The binder, an antibody Fv, covered a mostly helical surface on a polymerase beta nucleotidyltransferase domain-containing protein from Methanosarcinales. One part of that surface was a lysine-rich helix near the N terminus. The other was a later helix, with its following loop, that mixed aromatic and charged side chains.

Target sequence: MISKNDKLLILKYAKKYKLTRVILFGSSSERTDANDIDIGVIGLAPESFFDFCWELYRDLSKPLDVIDLSKDCLFNKLVKRDGVVLYG

Starting design: VH: QVQLVQSGAEVKKPGASVKVSCRASGYTITKAGTSWVRQAPGQGLEWMGWIDPEIDYTDYSQKLQGRVTMTTDTSTNTVYMELRTLQSDDTAVYYCARLPTSIFSSNEEDVIFVWGQGTTVTVSS VL: DVVMTQSPLSLPVTLGQPASISCRSSQSLVFLAGYNILNWFQQGPGQSPRRLIYKASTRDSGVPDRFSGSGSGTDFTLKISRVEAEDVGVYYCMQGLRVPDTFGGGTKVEIK

All structures and outcomes described here were computed, and no statement about binding rests on an experiment. The prefixes H: and L: mark the binder's heavy and light chains, and residues without a prefix belong to the target. Numbering runs sequentially along each chain rather than following an antibody scheme.

In the starting design, CDR-H2 lay against L9, K12, Y13 and K16 of the first helix. CDR-H3 and CDR-L1 met the second around F50, D51, C53 and W54, while CDR-L3 ran from W54 to L60. Each round was compared with the parent, the best design up to that point.

## Round 1: H:I103, L:F31 and L:L97

With H:I103->F + L:F31->Y + L:L97->K, predicted affinity fell steeply. In the parent, H:I103 of CDR-H3 rested against W54 and made a backbone hydrogen bond to D51. L:F31 of CDR-L1 touched C53, W54 and Y57, and L:L97 of CDR-L3 also lay on Y57. The variant could not be placed reliably, so its contacts were unknown. Adding bulk, a hydroxyl and a charge around one aromatic patch may have spoiled the fit, but the round could not single out any one mutation.

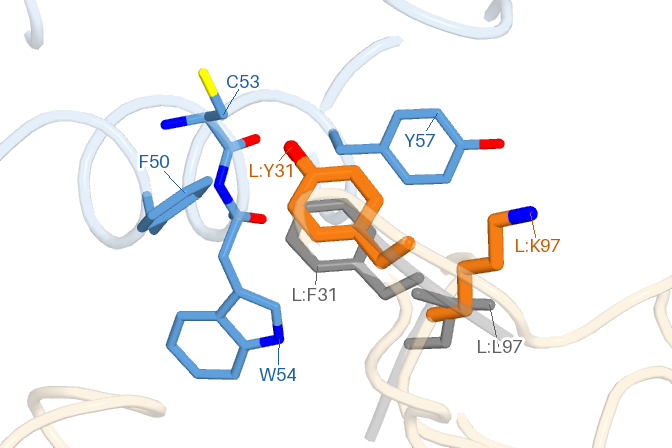
L:F31->Y and L:L97->K beside F50, C53, W54 and Y57, with old side chains in gray, new ones in orange and target residues in blue. Here and below, any dashes link polar atoms that lie close in one sampled model; the text goes by what most predictions agree on, which may be fewer bonds.

## Round 2: H:I55, H:Y57 and L:R98

The predicted effect of H:I55->L + H:Y57->F + L:R98->S was negative. In CDR-H2, H:I55 had packed against K12, Y13 and K16 and hydrogen bonded to K12 through its backbone, whereas leucine kept only the packing on K12. H:F57 grazed N5 instead of resting on L9, and nearby H:E54 lost its packing and salt bridge with K16.

In CDR-L3, L:R98 had lain along Y57 and hydrogen bonded to the backbone of Y57 and L60. The much shorter serine merely brushed R58. Contacts thus thinned on both helices, and either loss could have contributed.

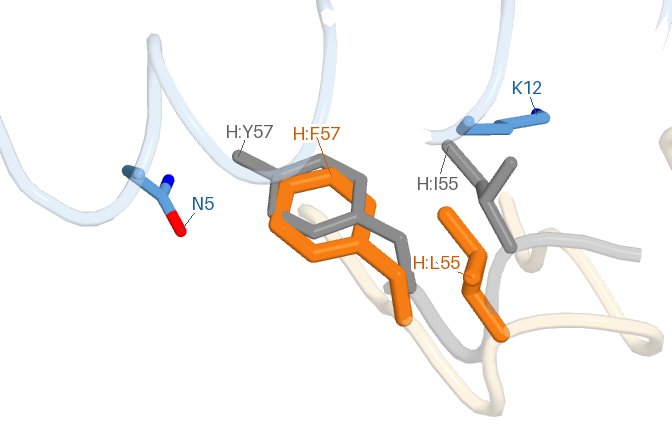
H:I55->L and H:Y57->F near N5 and K12, with the old binder superposed on the new pose.

## Round 3: H:I55

H:I55->D made the design far less likely to bind, by the model. No dependable pose emerged. The isoleucine had offered a nonpolar surface to the ring of Y13 and the hydrocarbon stems of K12 and K16. A short, charged aspartate was probably a poor substitute, even with two lysines nearby.

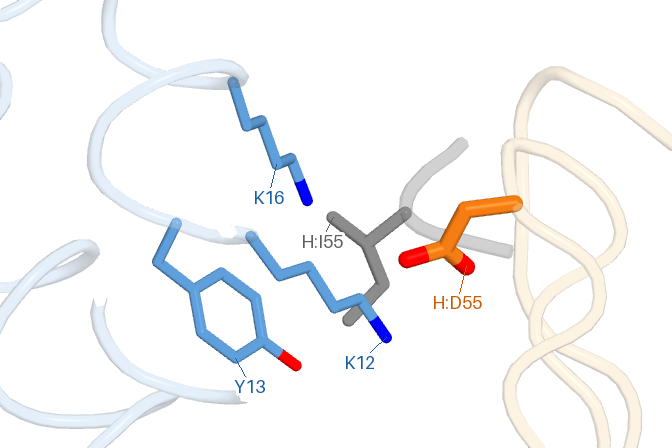
H:I55->D shown with K12, Y13 and K16.

## Round 4: H:D56

H:D56->S was predicted to be harmless, though it brought no gain. This CDR-H2 residue hydrogen bonded to K12 through its backbone, and serine did the same. The acidic side chain therefore appeared dispensable. The parent was retained.

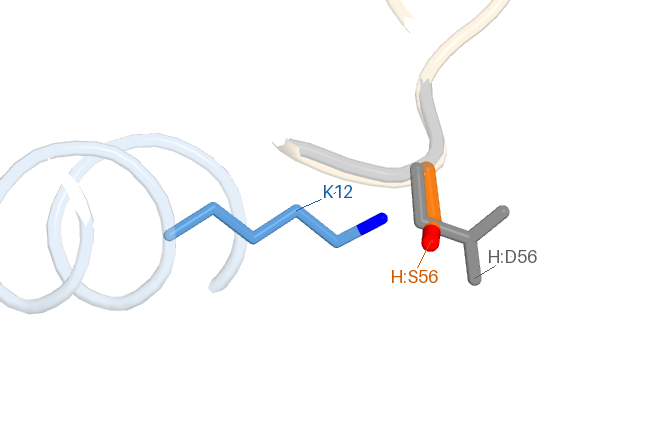
H:D56->S next to K12.

## Round 5: L:V99

Predicted affinity stayed about level after L:V99->S. The valine, in CDR-L3, had packed against R58 and shared a backbone-to-backbone hydrogen bond with it. Serine gave up the packing but preserved the bond, suggesting that the main chain mattered more here than the side chain. The mutation was not carried forward.

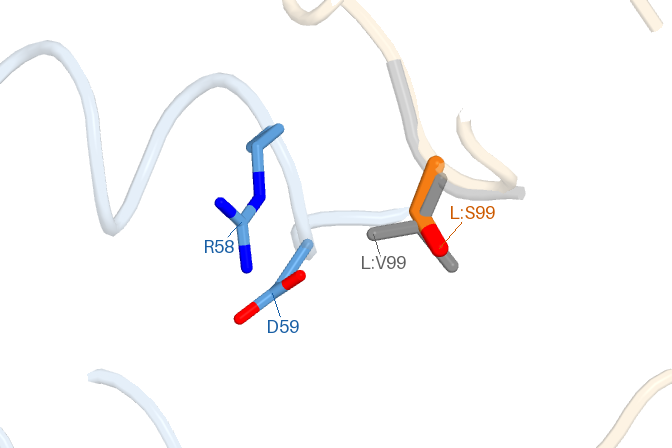
L:V99->S alongside R58 and D59.

## Round 6: H:I55

H:I55->P was predicted to be harmful, and the position of the variant on the target was uncertain. Although nonpolar, proline has a compact ring that restricts the backbone. It may have failed to reach across K12, Y13 and K16 as isoleucine did, or bent the loop away from its hydrogen bond to K12.

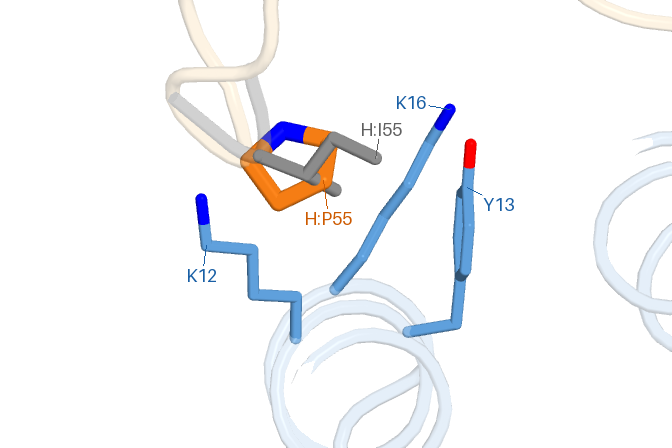
H:I55->P with K12, Y13 and K16 drawn.

## Round 7: L:G96

L:G96->D raised predicted affinity by a large margin, and the variant became the parent. The glycine, in CDR-L3, had made a backbone hydrogen bond to W54. With aspartate, the backbone bonded to R58 as well. Replacing a flexible glycine may have steadied the loop, and a negative charge plausibly suited the neighborhood of an arginine, although the new side chain formed no salt bridge itself.

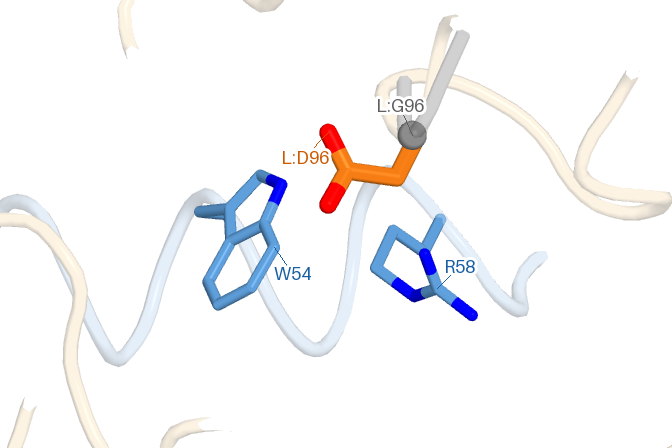
L:G96->D beside W54 and R58.

## Round 8: H:I55

Applied to the new parent, H:I55->D had a strongly negative predicted effect. This time a pose was available. The aspartate touched K12 and formed a salt bridge with it, and H:D52 also paired with K12 while losing its close approach to E55. However, position 55 lost its packing on Y13 and K16, both it and H:D56 lost their backbone hydrogen bonds to K12, and L:L32 left C53. The new charge pairs apparently could not repay the lost packing and backbone bonding.

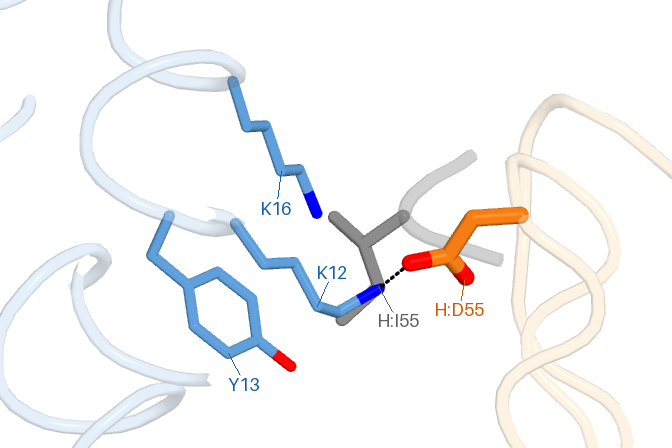
H:I55->D in the setting of K12, Y13 and K16.

## Round 9: L:D96, L:V99 and L:D101

The combination L:D96->F + L:V99->D + L:D101->W was predicted to be very harmful. All three CDR-L3 positions had engaged R58 in the parent: L:D96 through its backbone, L:V99 through backbone and packing, and L:D101 through a salt bridge. The variant yielded no trustworthy pose. Exchanging two acids for large rings may have crowded the arginine and deprived it of its charge partner, but the separate effects could not be resolved.

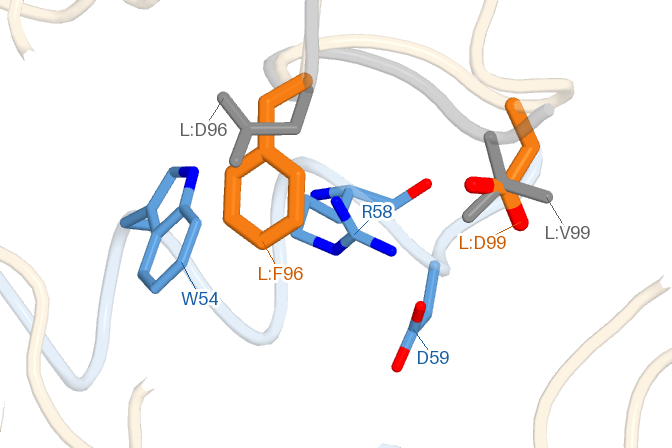
L:V99->D and L:D96->F near W54, R58 and D59, with the variant superposed on the earlier design's pose.

## Round 10: H:Y57, H:I103 and L:L97

H:Y57->Q + H:I103->H + L:L97->V left the design less likely to bind, by the model. Glutamine traded the tyrosine's packing on L9 for a hydrogen bond to K12. H:H103 kept the contacts with D51 and W54, and L:V97 still lay against the target's Y57. Elsewhere, L:D96 gained packing on W54, while H:F104 lost a backbone hydrogen bond to D51. That loss or the uncovering of L9 might have accounted for the decline, but no mutation was tested alone.

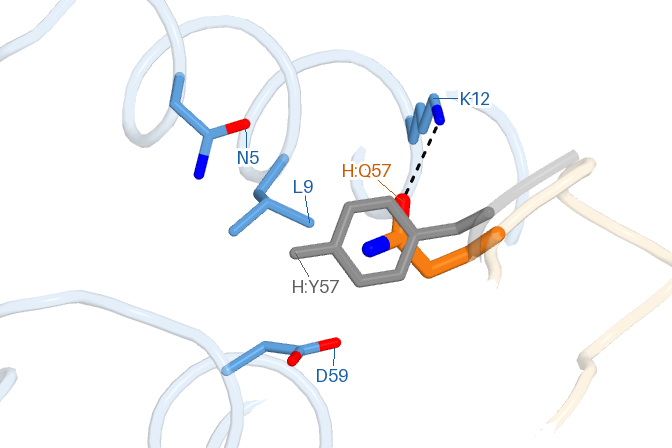
H:Y57->Q among N5, L9, K12 and D59.

## Round 11: L:F31

Predicted affinity fell sharply with L:F31->Y alone. Tyrosine packed against C53, W54 and Y57 just as phenylalanine had, so the contacts did not explain the result. One possibility was that the added hydroxyl sat in a snug, nonpolar site with no partner to replace the water it had shed. This mutation may also have contributed to the outcome of round 1.

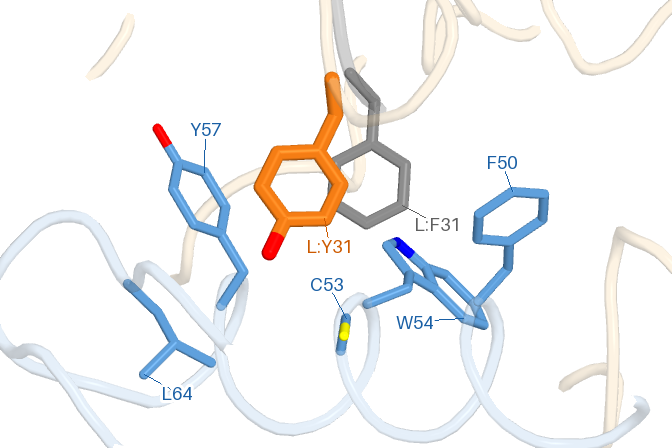
L:F31->Y with F50, C53, W54, Y57 and L64.

## Round 12: H:I55

H:I55->E made binding much less likely, by the model. Glutamate packed only against K12, giving up Y13, K16 and the backbone hydrogen bond. H:D56 also lost its bond to K12, and H:E54 no longer packed on K16. As in round 8, H:D52 lost its close approach to E55 and formed a salt bridge with K12. A longer acid thus fared as poorly as a short one, consistent with a site that needed a well-fitting nonpolar side chain.

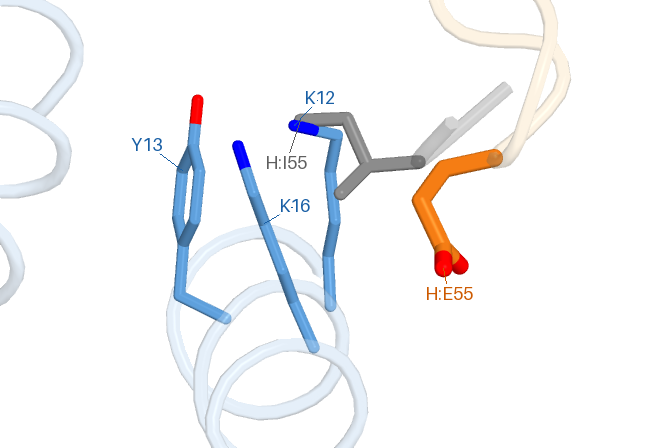
H:I55->E facing K12, Y13 and K16.

## Round 13: H:D52

H:D52->K was predicted to be helpful and was adopted into the parent. The aspartate, in CDR-H2, had sat close to the similarly charged E55. Lysine instead formed a salt bridge with D59 and a hydrogen bond to Y13, and H:W50 gained packing on R58. The lysine also came near the positive charge of R58, but relief of the acid-to-acid repulsion and the new bonds seemed to outweigh that cost.

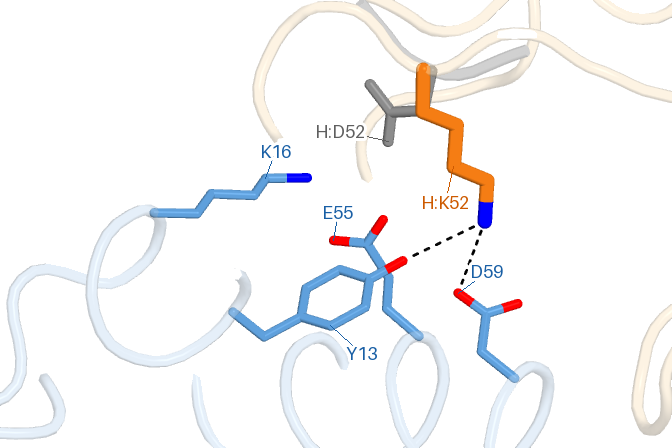
H:D52->K amid Y13, K16, E55 and D59.

## Round 14: L:D96

L:D96->Y lowered predicted affinity. Tyrosine kept the backbone hydrogen bond to W54 and packed against that residue, but the bond to R58 disappeared, as did the packing of L:I37 on W54. The ring may simply have displaced an existing contact. Like glycine, tyrosine lacked both the negative charge and the link to R58, which supported the reading of round 7.

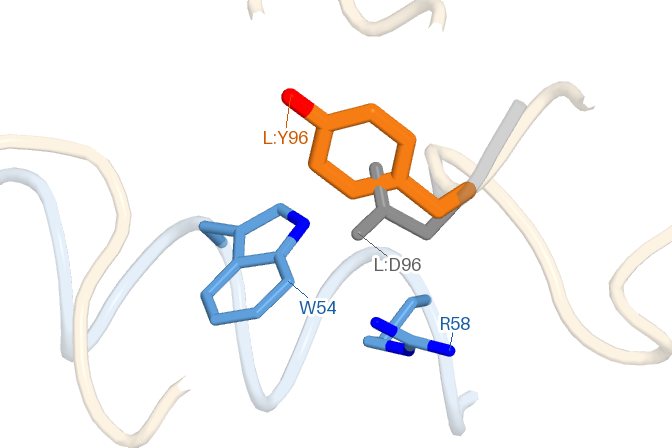
L:D96->Y next to W54 and R58.

## Round 15: H:L99, H:E108 and L:I37

For H:L99->F + H:E108->P + L:I37->M, the predicted effect was positive, and all three mutations were kept. Neither CDR-H3 position had touched the target consistently. Afterwards H:F99 only skimmed R58, and H:P108 still had no lasting contact. In CDR-L1, methionine packed on W54 as isoleucine had.

The clearer changes lay nearby. H:T101 gained a hydrogen bond to K16 and packing on E55, L:D96 packed on W54, and H:S102 lost its hydrogen bond to D51. This suggested an indirect benefit from a resettled CDR-H3, which could not be credited to any single mutation.

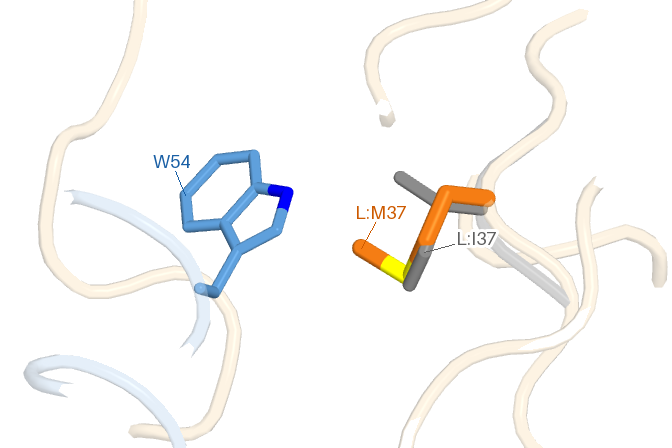
L:I37->M beside W54.

## The final design

The round 15 variant was the best overall, carrying H:D52->K + H:L99->F + H:E108->P + L:I37->M + L:G96->D. Its interface was modelled with confidence, and it was far more likely to bind than the starting design, by the model.

Final design: VH: QVQLVQSGAEVKKPGASVKVSCRASGYTITKAGTSWVRQAPGQGLEWMGWIKPEIDYTDYSQKLQGRVTMTTDTSTNTVYMELRTLQSDDTAVYYCARFPTSIFSSNPEDVIFVWGQGTTVTVSS VL: DVVMTQSPLSLPVTLGQPASISCRSSQSLVFLAGYNMLNWFQQGPGQSPRRLIYKASTRDSGVPDRFSGSGSGTDFTLKISRVEAEDVGVYYCMQDLRVPDTFGGGTKVEIK

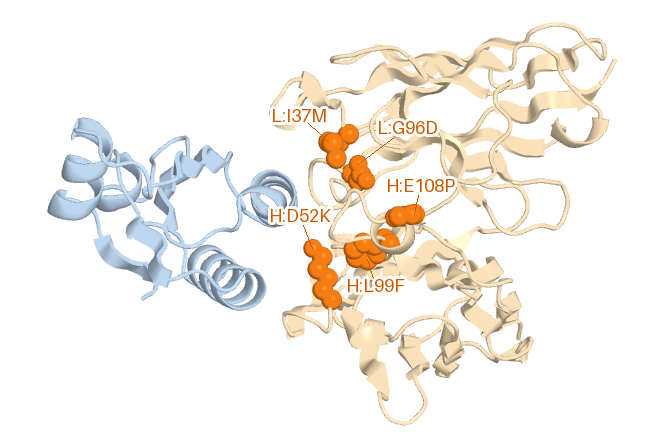
The whole final complex, with the target in pale blue, the binder in pale orange and the side chains that differ from the start as orange spheres.

## What the predictions favored

On the first helix, the predictions favored isoleucine at H:55, spanning K12, Y13 and K16, with backbone hydrogen bonds from H:I55 and H:D56 to K12. H:E54 paired with K16, and H:Y57 covered L9. At H:52, a lysine reaching D59 and Y13 was preferred to an acid beside E55.

On the second helix, the favored design met F50, C53, W54 and Y57 with nonpolar side chains, notably phenylalanine at L:31, supported by H:I103, H:F104, L:L32, L:M37 and L:L97. Around R58 it used aspartate at L:96, a salt bridge from L:D101 and the backbone of L:V99, while L:R98 reached the backbone of Y57 and L60. Serine was tolerated at H:56 and L:99, where the hydrogen bonds came from the main chain.

The predictions argued against acids or proline at H:55, tyrosine at L:31 and a bulky ring in place of L:D96. Overall, they favored matching the target's charges only where doing so left the nonpolar packing and backbone hydrogen bonds intact.